Interviewer: The target is a DUF72 domain-containing protein: MISIGLTGWSDHDLLTIRKSKRLEDYSSHFPFVELDTSFYAIPPAKNIFSWIEKTPATFQFIPKAFQAMTLHKDWLKFFPTEQQMFEHYIAIFEPMITANRIKTFLFQFPPYFDCTKEHVQYLRKVRQYMGELPIAIEFRHSSWYSDTNKENTLAFLIEENFIHTVVDQPQTPGNSVPLVVKGTNDELTLFRLHGQNYEGWLDASGPNWRKKRTLYDYSSSELDEFVTIIRQLETESKEVAVIFNNNSGGHSAKNAKQLQKKLQLTFDHLAPQQTELNLFEEDF

The starting design is a 91-residue minibinder: SRRARARRLRKLAVRLGYAVRFAEWEGGPEAEEYLRLYTEYLARVAGGRLRRRARRTARRAARSRDPYAVYLRFFEELLEEERRRLEEVLQ

Predicted starting complex, target first:
């Protein structure tokens, strides 16, 4: 099974008929969305319930882990303990977890998170704090996929039941990983597409660095290559979830529609209309 | 089956436990807002008995000097019931 989604719902004018209803309109096109704003701040509870209400019962979210959970920041700046940070994050998303609206959590690590014993131990702590919850891992340091480490990295992801995030990104020094076409979880593999804007990815200066980084329009031939990669990943996981992150210029929505056509995909239960959810009521 | 039911009940008890721990740790208006919103959600979309209990809880909270305690007790009761049902299935 193949699913396609984008990062956020605010940047996709191609999908939006009603500017006050951007999430609702988005959910008429794609079966899931990656939620990136949770990286900068754990959302207030009202947002969680609002997002559940605005989308079909089958629609899912991929929340990005909070920045201190992935060591972009120190947790002590935000919480009394590391464990309380994880408990706070999980509790806020609990309504979505219970409603079966979480496809996976996404833990995207910083470029300085390299393959060391200390960082492997941190990943074991992440698994422990998150329990059985689904976790997708995205690295930014190439050491995880060096000739020496690659096989052990993939074996570790399998052992800890992590979802591998396959990445298409510019190959910039110290802030990139290669395209490693492997699944590590029988249920799900992520394929995140950041674009190939080398100069935008390299240049971290200025107030619009994110918009520079994500400015890329994938060609038809690049999308054809992704079809091949997706079909290969589909042999290793029951689902391949493809995420377009090339939002600048509105290209991600266009490229996602092009890929959907190339794969001949239809998504069931797409509708902006609210549906009743299966709830906490027990069978007995 | 009993094993499938037990697994579902364990997962639910863990989830209710997270909600209760968050409320107790956070305290104050944010914890009350969380529990209220969750209760109101259940009152709207839950089926049968749970929906009626959630609606009753919301009415009691509206009349209470301490709505937080009313909401928190509701979630504590749900958690206690799920743990008791799990024990009964596993006997």
């Amino acid at each position: 099974m193949i699913s396609i989604g984008l990062t956020g719902w605010s940047d996709h004018d191609l999908l939006t008929i009603r500017k006050s209803k951007r999430l609702e309109d988005y959910s008429s096109h794609f079966p899931f969305v990656e939620l990136d704003t949770s990286f900068y701040a754990i959302p207030p509870a009202k947002n969680i319930f609002s997002w559940i209400e605005k989308t079909p019962a089958t629609f899912q979210f991929i929340p990005k882990a909070f920045q201190a959970m992935t060591l972009h920041k120190d947790w002590l700046k935000f919480f009394p303990t590391e464990q309380q940070m994880f408990e706070h994050y999980i509790a806020i998303f609990e309504p979505m977890i219970t409603a079966n609206r979480i496809k996976t959590f996404l833990f995207q690590f910083p470029p300085y998170f390299d393959c060391t014993k200390e960082h492997v131990q941190y990943l074991r702590k992440v698994r422990q704090y998150m329990g059985e919850l689904p976790i997708a891992i995205e690295f930014r340091h190439s050491s995880w996929y060096s000739d020496t480490n690659k096989e052990n990295t993939l074996a570790f992801l399998i052992e800890e039941n992590f979802i591998h995030t396959v990445v298409d990104q510019p190959q910039t020094p110290g802030n990139s990983v290669p395209l490693v076409v492997k699944g590590t979880n029988d249920e799900l593999t992520l394929f995140r597409l950041h674009g190939q804007n080398y100069e935008g990815w390299l240049d971290a200066s200025g107030p619009n660095w994110r918009k520079k980084r994500t400015l890329y329009d994938y060609s038809s031939s690049e999308l054809d290559e992704f079809v091949t990669i997706i079909r290969q990943l589909e042999t290793e996981s029951k689902e391949v979830a493809v995420i377009f992150n090339n939002n600048s210029g509105g290209h991600s929505a266009k490229n996602a529609k092009q890929l959907q056509k190339k794969l001949q995909l239809t998504f069931d239960h797409l509708a902006p209309q609210q549906t009743e959810l299966n709830l906490f009521e027990e069978d007995f | 089956s009993r094993r499938a039911r037990a697994r579902r009940l364990r997962k639910l008890a863990v989830r209710l436990g997270y909600a209760v721990r968050f409320a107790e740790w956070e305290g104050g208006p944010e914890a009350e807002e969380y529990l209220r919103l969750y209760t109101e959600y259940l009152a709207r979309v839950a089926g049968g008995r749970l929906r009626r209990r959630a609606r009753r809880t919301a009415r009691r909270a509206a009349r209470s000097r301490d709505p937080y305690a009313v909401y928190l007790r509701f979630f504590e009761e749900l958690l206690e019931e799920e743990r008791r049902r799990l024990e009964e299935v596993l006997q």

Where do they meet?

Designer: Binder helices 1 and 2 cover a helical target surface, with hydrophobic F49, I52, A91 and P95 beside acidic E87 and E94. The binder also holds the target's tail, including F280 and F284. All structures and binding outcomes here are computed, not measured. Each candidate faces the baseline, the best design so far.

Interviewer: Binder R85, in helix 4, rests against target F284. What is the verdict on R85Q: tighter, looser or the same?

Designer: About the same, by prediction. Glutamine finds no lasting contact and the pose shifts, so the arginine seems dispensable here.

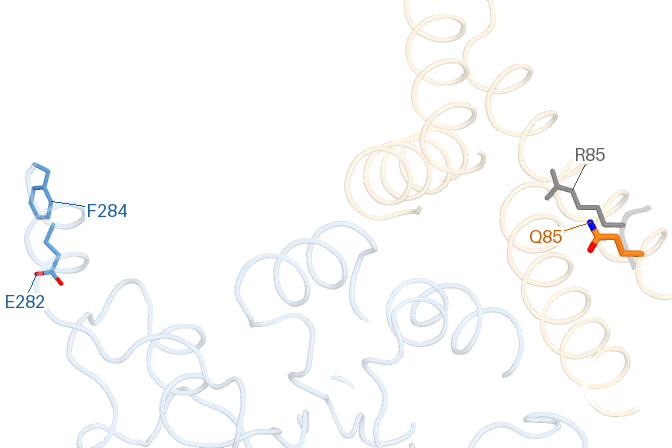
R85Q near target E282 and F284, with the old side chain gray, the new one orange and target residues blue. The close-ups each come from a single predicted structure, whose polar contacts are dashed; a bond that most other predictions lack is treated as absent in the text.

Interviewer: Binder Y38, in helix 2, touches target F49, P95 and F280. Does Y38V+R85W, which also replaces that arginine, bind more tightly than the baseline?

Designer: No, it is predicted to bind far less tightly, with no reliable pose. Valine may leave the ring's space unfilled, though the added tryptophan could also interfere.

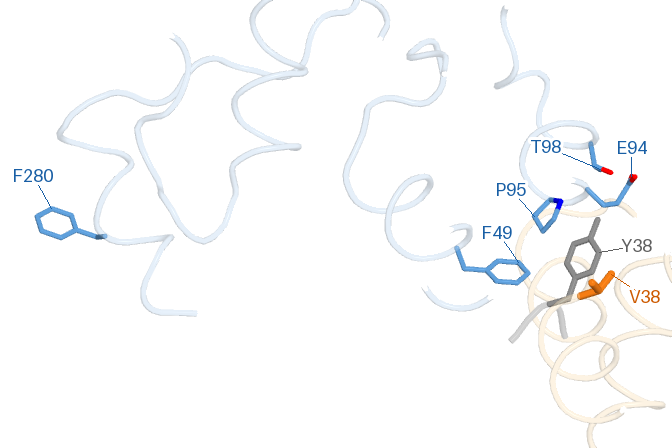
Y38V with target F49, E94, P95, T98 and F280.

Interviewer: Binder L42, in helix 2, meets target F280, while G48, in the following loop, grazes target E281. Any penalty from L42F+G48Y?

Designer: None predicted, and no bonus either. Phenylalanine brushes target T98, tyrosine has no stable partner, and the shifted pose brings binder Y41 against target A99. Gains and losses may cancel.

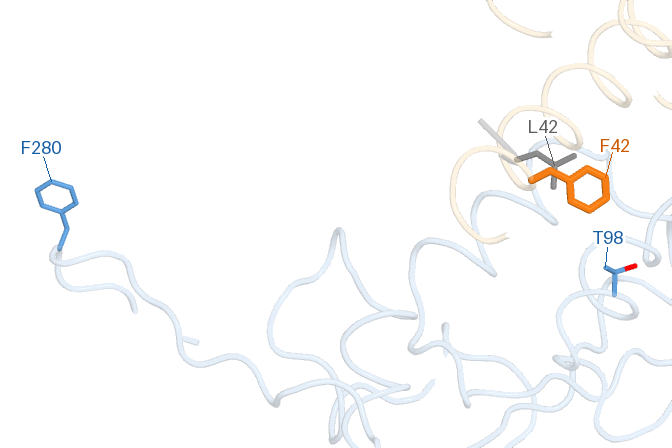
L42F with target T98 and F280.

Interviewer: Binder E26, in helix 1, only skims target H88, as binder G48 does target E281. Your verdict on E26L+G48N?

Designer: Far looser, in the prediction. No dependable pose emerges, and such faint original contacts don't explain why.

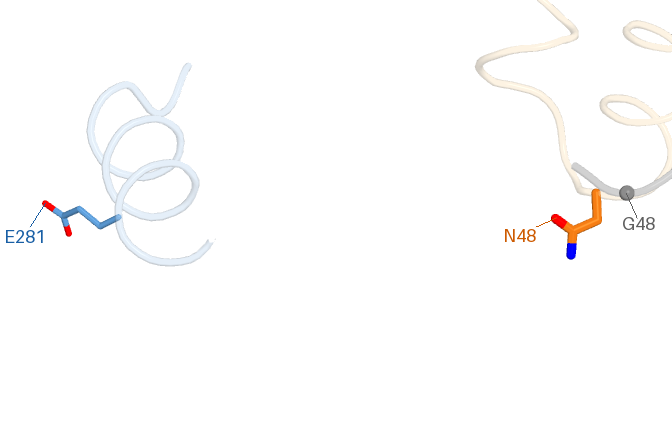
G48N with target E281.

Interviewer: Binder R8, in helix 1, forms a salt bridge with target D283, and binder Y38 lies against target F49, P95 and F280. Does R8K+Y38F bind more tightly?

Designer: No, about as tightly, as modelled. Lysine loses the bridge, and phenylalanine touches target F49, E94 and P95. As the pose shifts, binder R15 hydrogen-bonds to target T98 and binder Y41 reaches target A99. Keeping a ring at 38 probably preserves the main packing.

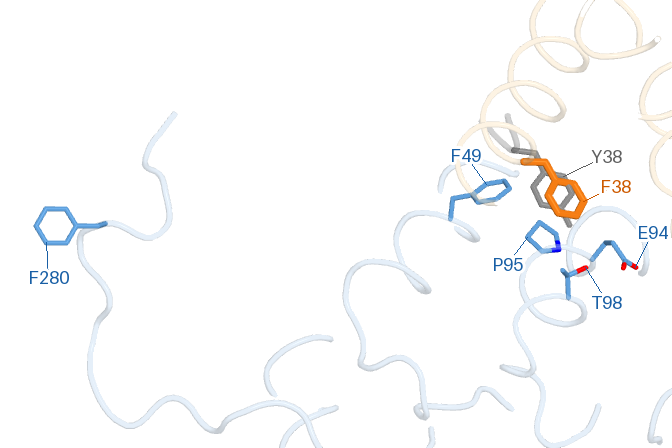
Y38F with target F49, E94, P95, T98 and F280.

Interviewer: Binder Y18, in helix 1, leans on target I90. Does Y18F cost anything?

Designer: No expected cost, and no gain. The pose moves and the ring covers target E87, I90 and A91, suggesting the hydroxyl matters little.

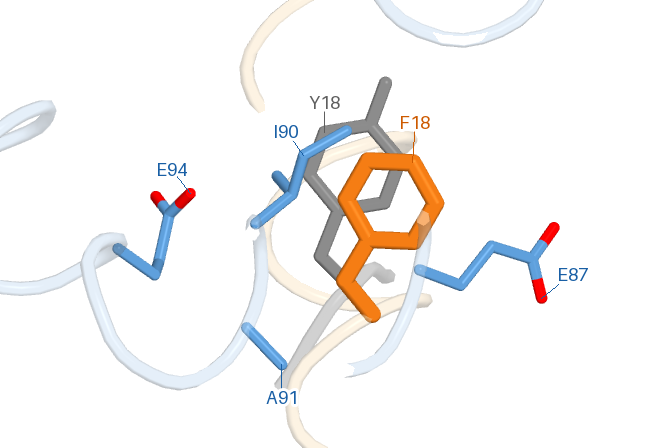
Y18F with target E87, I90, A91 and E94.

Interviewer: Binder W25, in helix 1, touches target F79, Q84 and H88, hydrogen-bonding to Q84. Binder L37, in helix 2, meets target A45, K46 and F49. Is W25R+L37D tighter, looser or the same?

Designer: Far looser by prediction, without a trustworthy pose. Two packing residues become charged, and burying charge is costly, so either could be responsible.

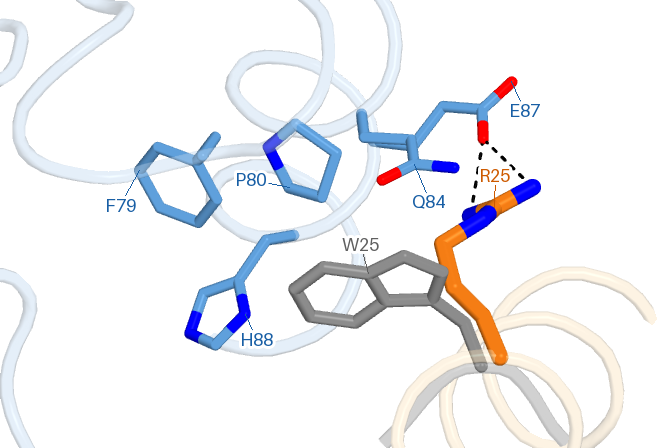
W25R with target F79, P80, Q84, E87 and H88.

Interviewer: Binder Y41, in helix 2, contacts target F49, I52 and L277. Binder E82, in helix 4, has no steady target partner. Does Y41W+E82A bind more tightly?

Designer: Yes, far more tightly in the prediction, and it becomes the baseline. Tryptophan spans target F49, I52, E53, P95, T98, A99 and L279, while alanine meets target F284. Binder R5 and R8 gain salt bridges to target E282 and E281, respectively. The larger ring plausibly fills a hollow, and removing glutamate may let the acidic tail approach. Neither mutation can take sole credit.

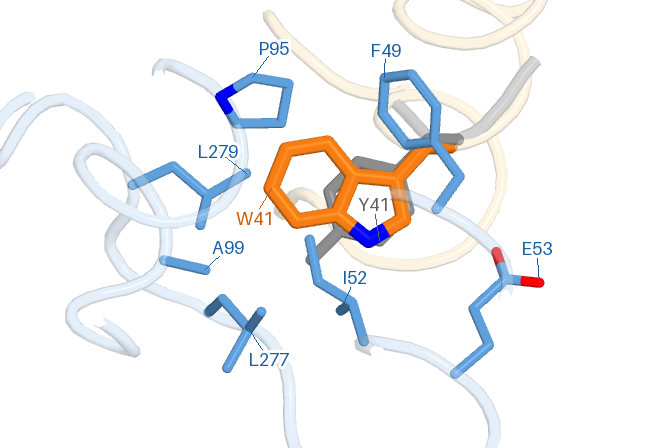
Y41W with target F49, I52, E53, P95, A99, L277 and L279.

Interviewer: Binder A46, in the loop after helix 2, lightly touches target E276, L277 and L279. Any penalty from A46I?

Designer: Yes, a predicted penalty. Isoleucine reaches target F280, and binder L12 and R15 pick up target L279. However, binder L16 loses target F280, binder W41 loses target I52, and binder Y38 loses its hydrogen bond to target E94. The extra bulk seems to displace the tail.

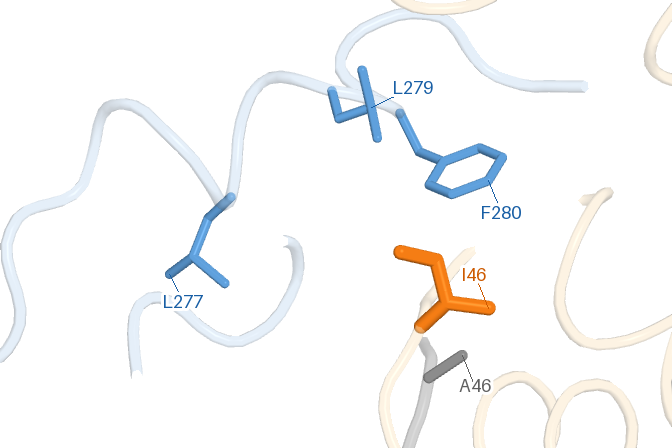
A46I with target L277, L279 and F280.

Interviewer: In this baseline, binder E26 hydrogen-bonds to target H88. Your verdict on E26V?

Designer: Tighter, as computed, so it is carried forward. Valine only grazes H88, so the contacts don't explain the gain. Shedding negative charge near an acidic surface might help.

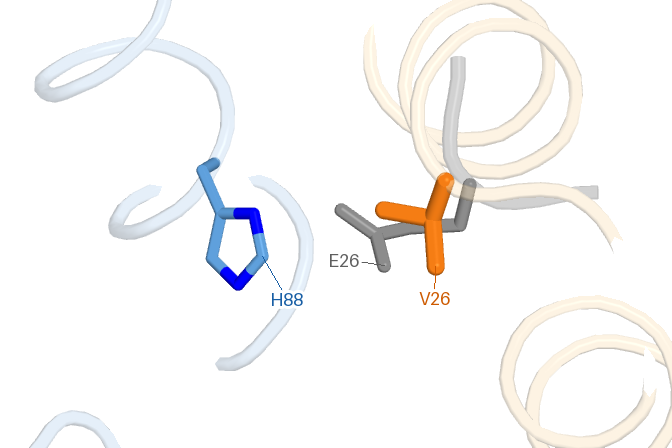
E26V with target H88.

Interviewer: Binder E81, in helix 4, lies against target F284. Does E81D tighten binding?

Designer: No, predicted binding is about the same, and the baseline stays. The shorter aspartate loses that contact, and binder R5 and R8 lose their bridges to the tail. Those bridges may contribute little.

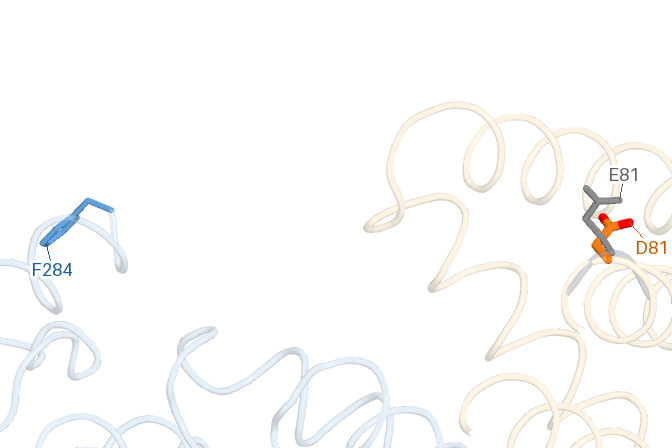
E81D with target F284.

Interviewer: Binder Y18 now covers target E87, I90 and A91. Binder Y34, in helix 2, touches target A45, A91 and I92, hydrogen-bonding to A91's backbone. Any penalty from Y18E+Y34D?

Designer: Yes, a large predicted one, with no convincing pose. Replacing both rings with acids probably strips away packing and repels nearby target glutamates, though their separate effects are unknown.

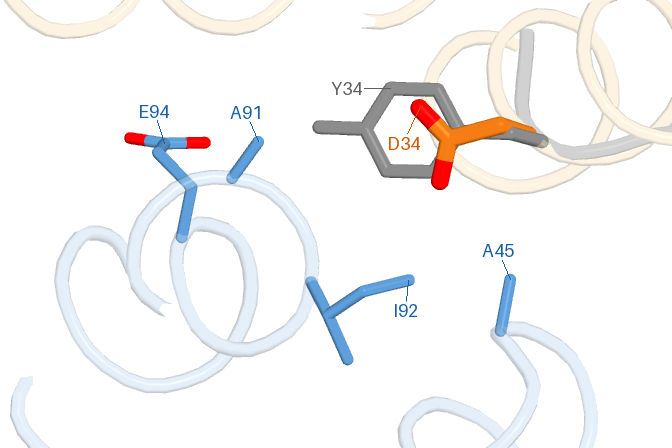
Y34D laid onto the baseline's pose, with target A45, A91, I92 and E94.

Interviewer: Binder E76, in helix 4, makes no lasting target contact. Is E76R tighter, looser or the same?

Designer: Tighter by prediction, and it joins the baseline. Arginine has no lasting contact either, so any explanation is indirect: the charge reversal may suit the acidic tail or stabilize the binder's fold.

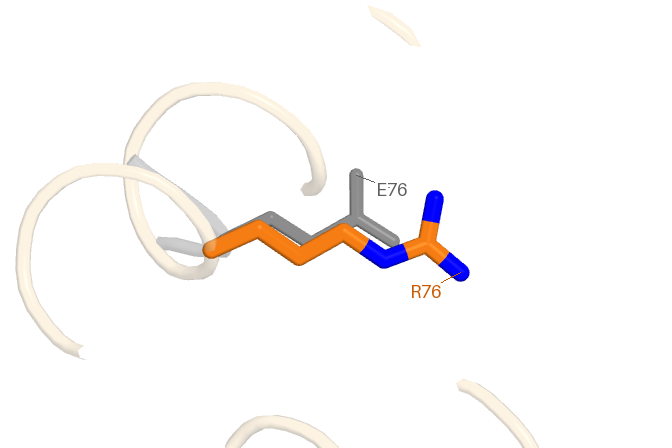
E76R, with no target residue close enough to draw.

Interviewer: Binder R44, in helix 2, forms a salt bridge with target E53, and binder A82 touches target F284. Does R44N+A82I bind more tightly?

Designer: No, far less tightly, as modelled. Asparagine loses the bridge. Isoleucine keeps target F284, which binder R53 gains and binder L50 loses. Binder R15 and R51 also lose their links to target T98 and E276, respectively. Lost charge pairing, crowding around F284, or both could be responsible.

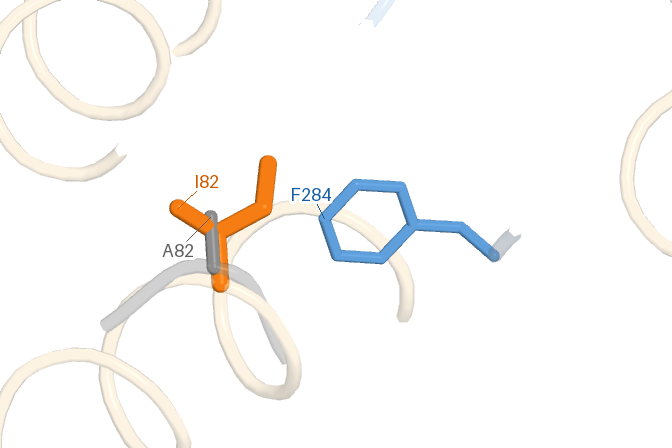
A82I with target F284.

Interviewer: Binder loop residue G47 skims target E276, L277 and D283, while binder L50, in helix 3, nestles against target F280 and F284. Any penalty from G47N+L50E?

Designer: Yes, binding is expected to weaken. Neither new residue holds a contact. Binder L12 and L16 lose target F284 and F280, respectively, and binder K11 loses its bridge to target E132. Glutamate probably suits those rings poorly, though replacing glycine may also reshape the loop.

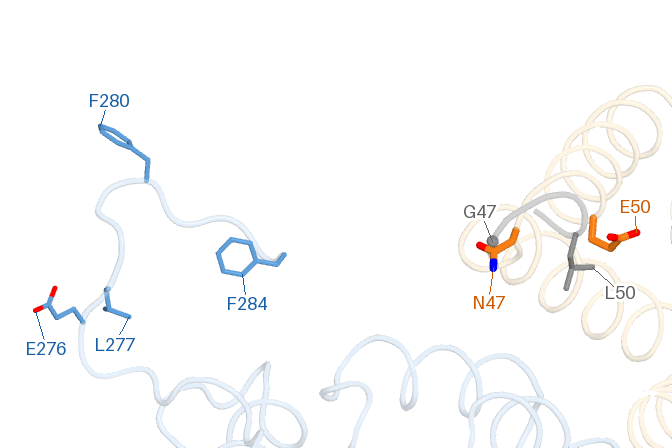
G47N+L50E with target E276, L277, F280 and F284.

Interviewer: Binder L12, in helix 1, also contacts target F280 and F284. Your verdict on L12M?

Designer: Looser, in the prediction. Methionine keeps both contacts, and binder R8 and L9 gain target E282. But binder K11 loses its bridge to target E132, and binder R15 its polar links to target E94 and T98. The longer, flexible side chain may subtly reposition helix 1.

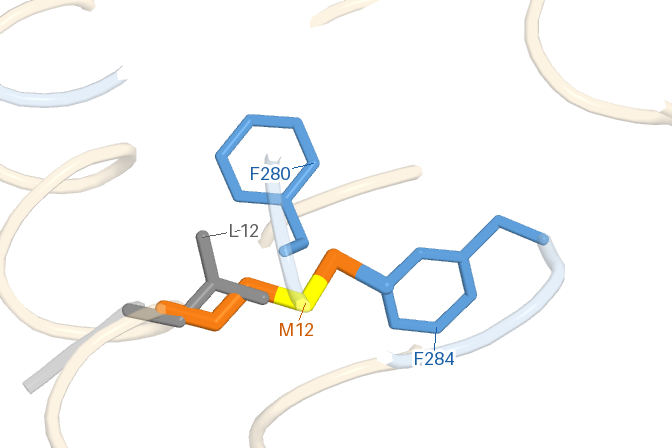
L12M with target F280 and F284.

Interviewer: Which design comes out best overall?

Designer: The one carrying E26V+Y41W+E76R+E82A. It has a confidently modelled interface and is predicted to bind far more tightly than the start: SRRARARRLRKLAVRLGYAVRFAEWVGGPEAEEYLRLYTEWLARVAGGRLRRRARRTARRAARSRDPYAVYLRFFRELLEEARRRLEEVLQ

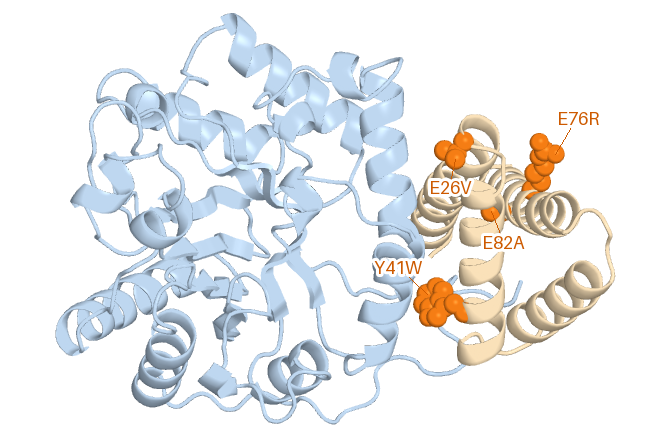
The final complex, with the target pale blue, the binder pale orange and side chains that differ from the start as orange spheres.

Interviewer: What does this target want from a binder?

Designer: The predictions favor aromatic rings at binder positions 18, 22, 25, 34 and 38, with leucine at 37, across the target's helices. They favor tryptophan at 41 together with alanine at 82, and leucines at 12, 16, 50 and 78 around the tail's phenylalanines. At the edges, they favor positive charge, such as binder R15 and R44 facing target E94 and E53, and replacing the binder's glutamates with valine at 26 and arginine at 76.

They disfavor isoleucine at binder position 46 and methionine at 12. Judging only from paired mutations, they also argue against putting charges at the hydrophobic packing positions, shrinking the ring at 38 to valine, or enlarging 82 while giving up R44.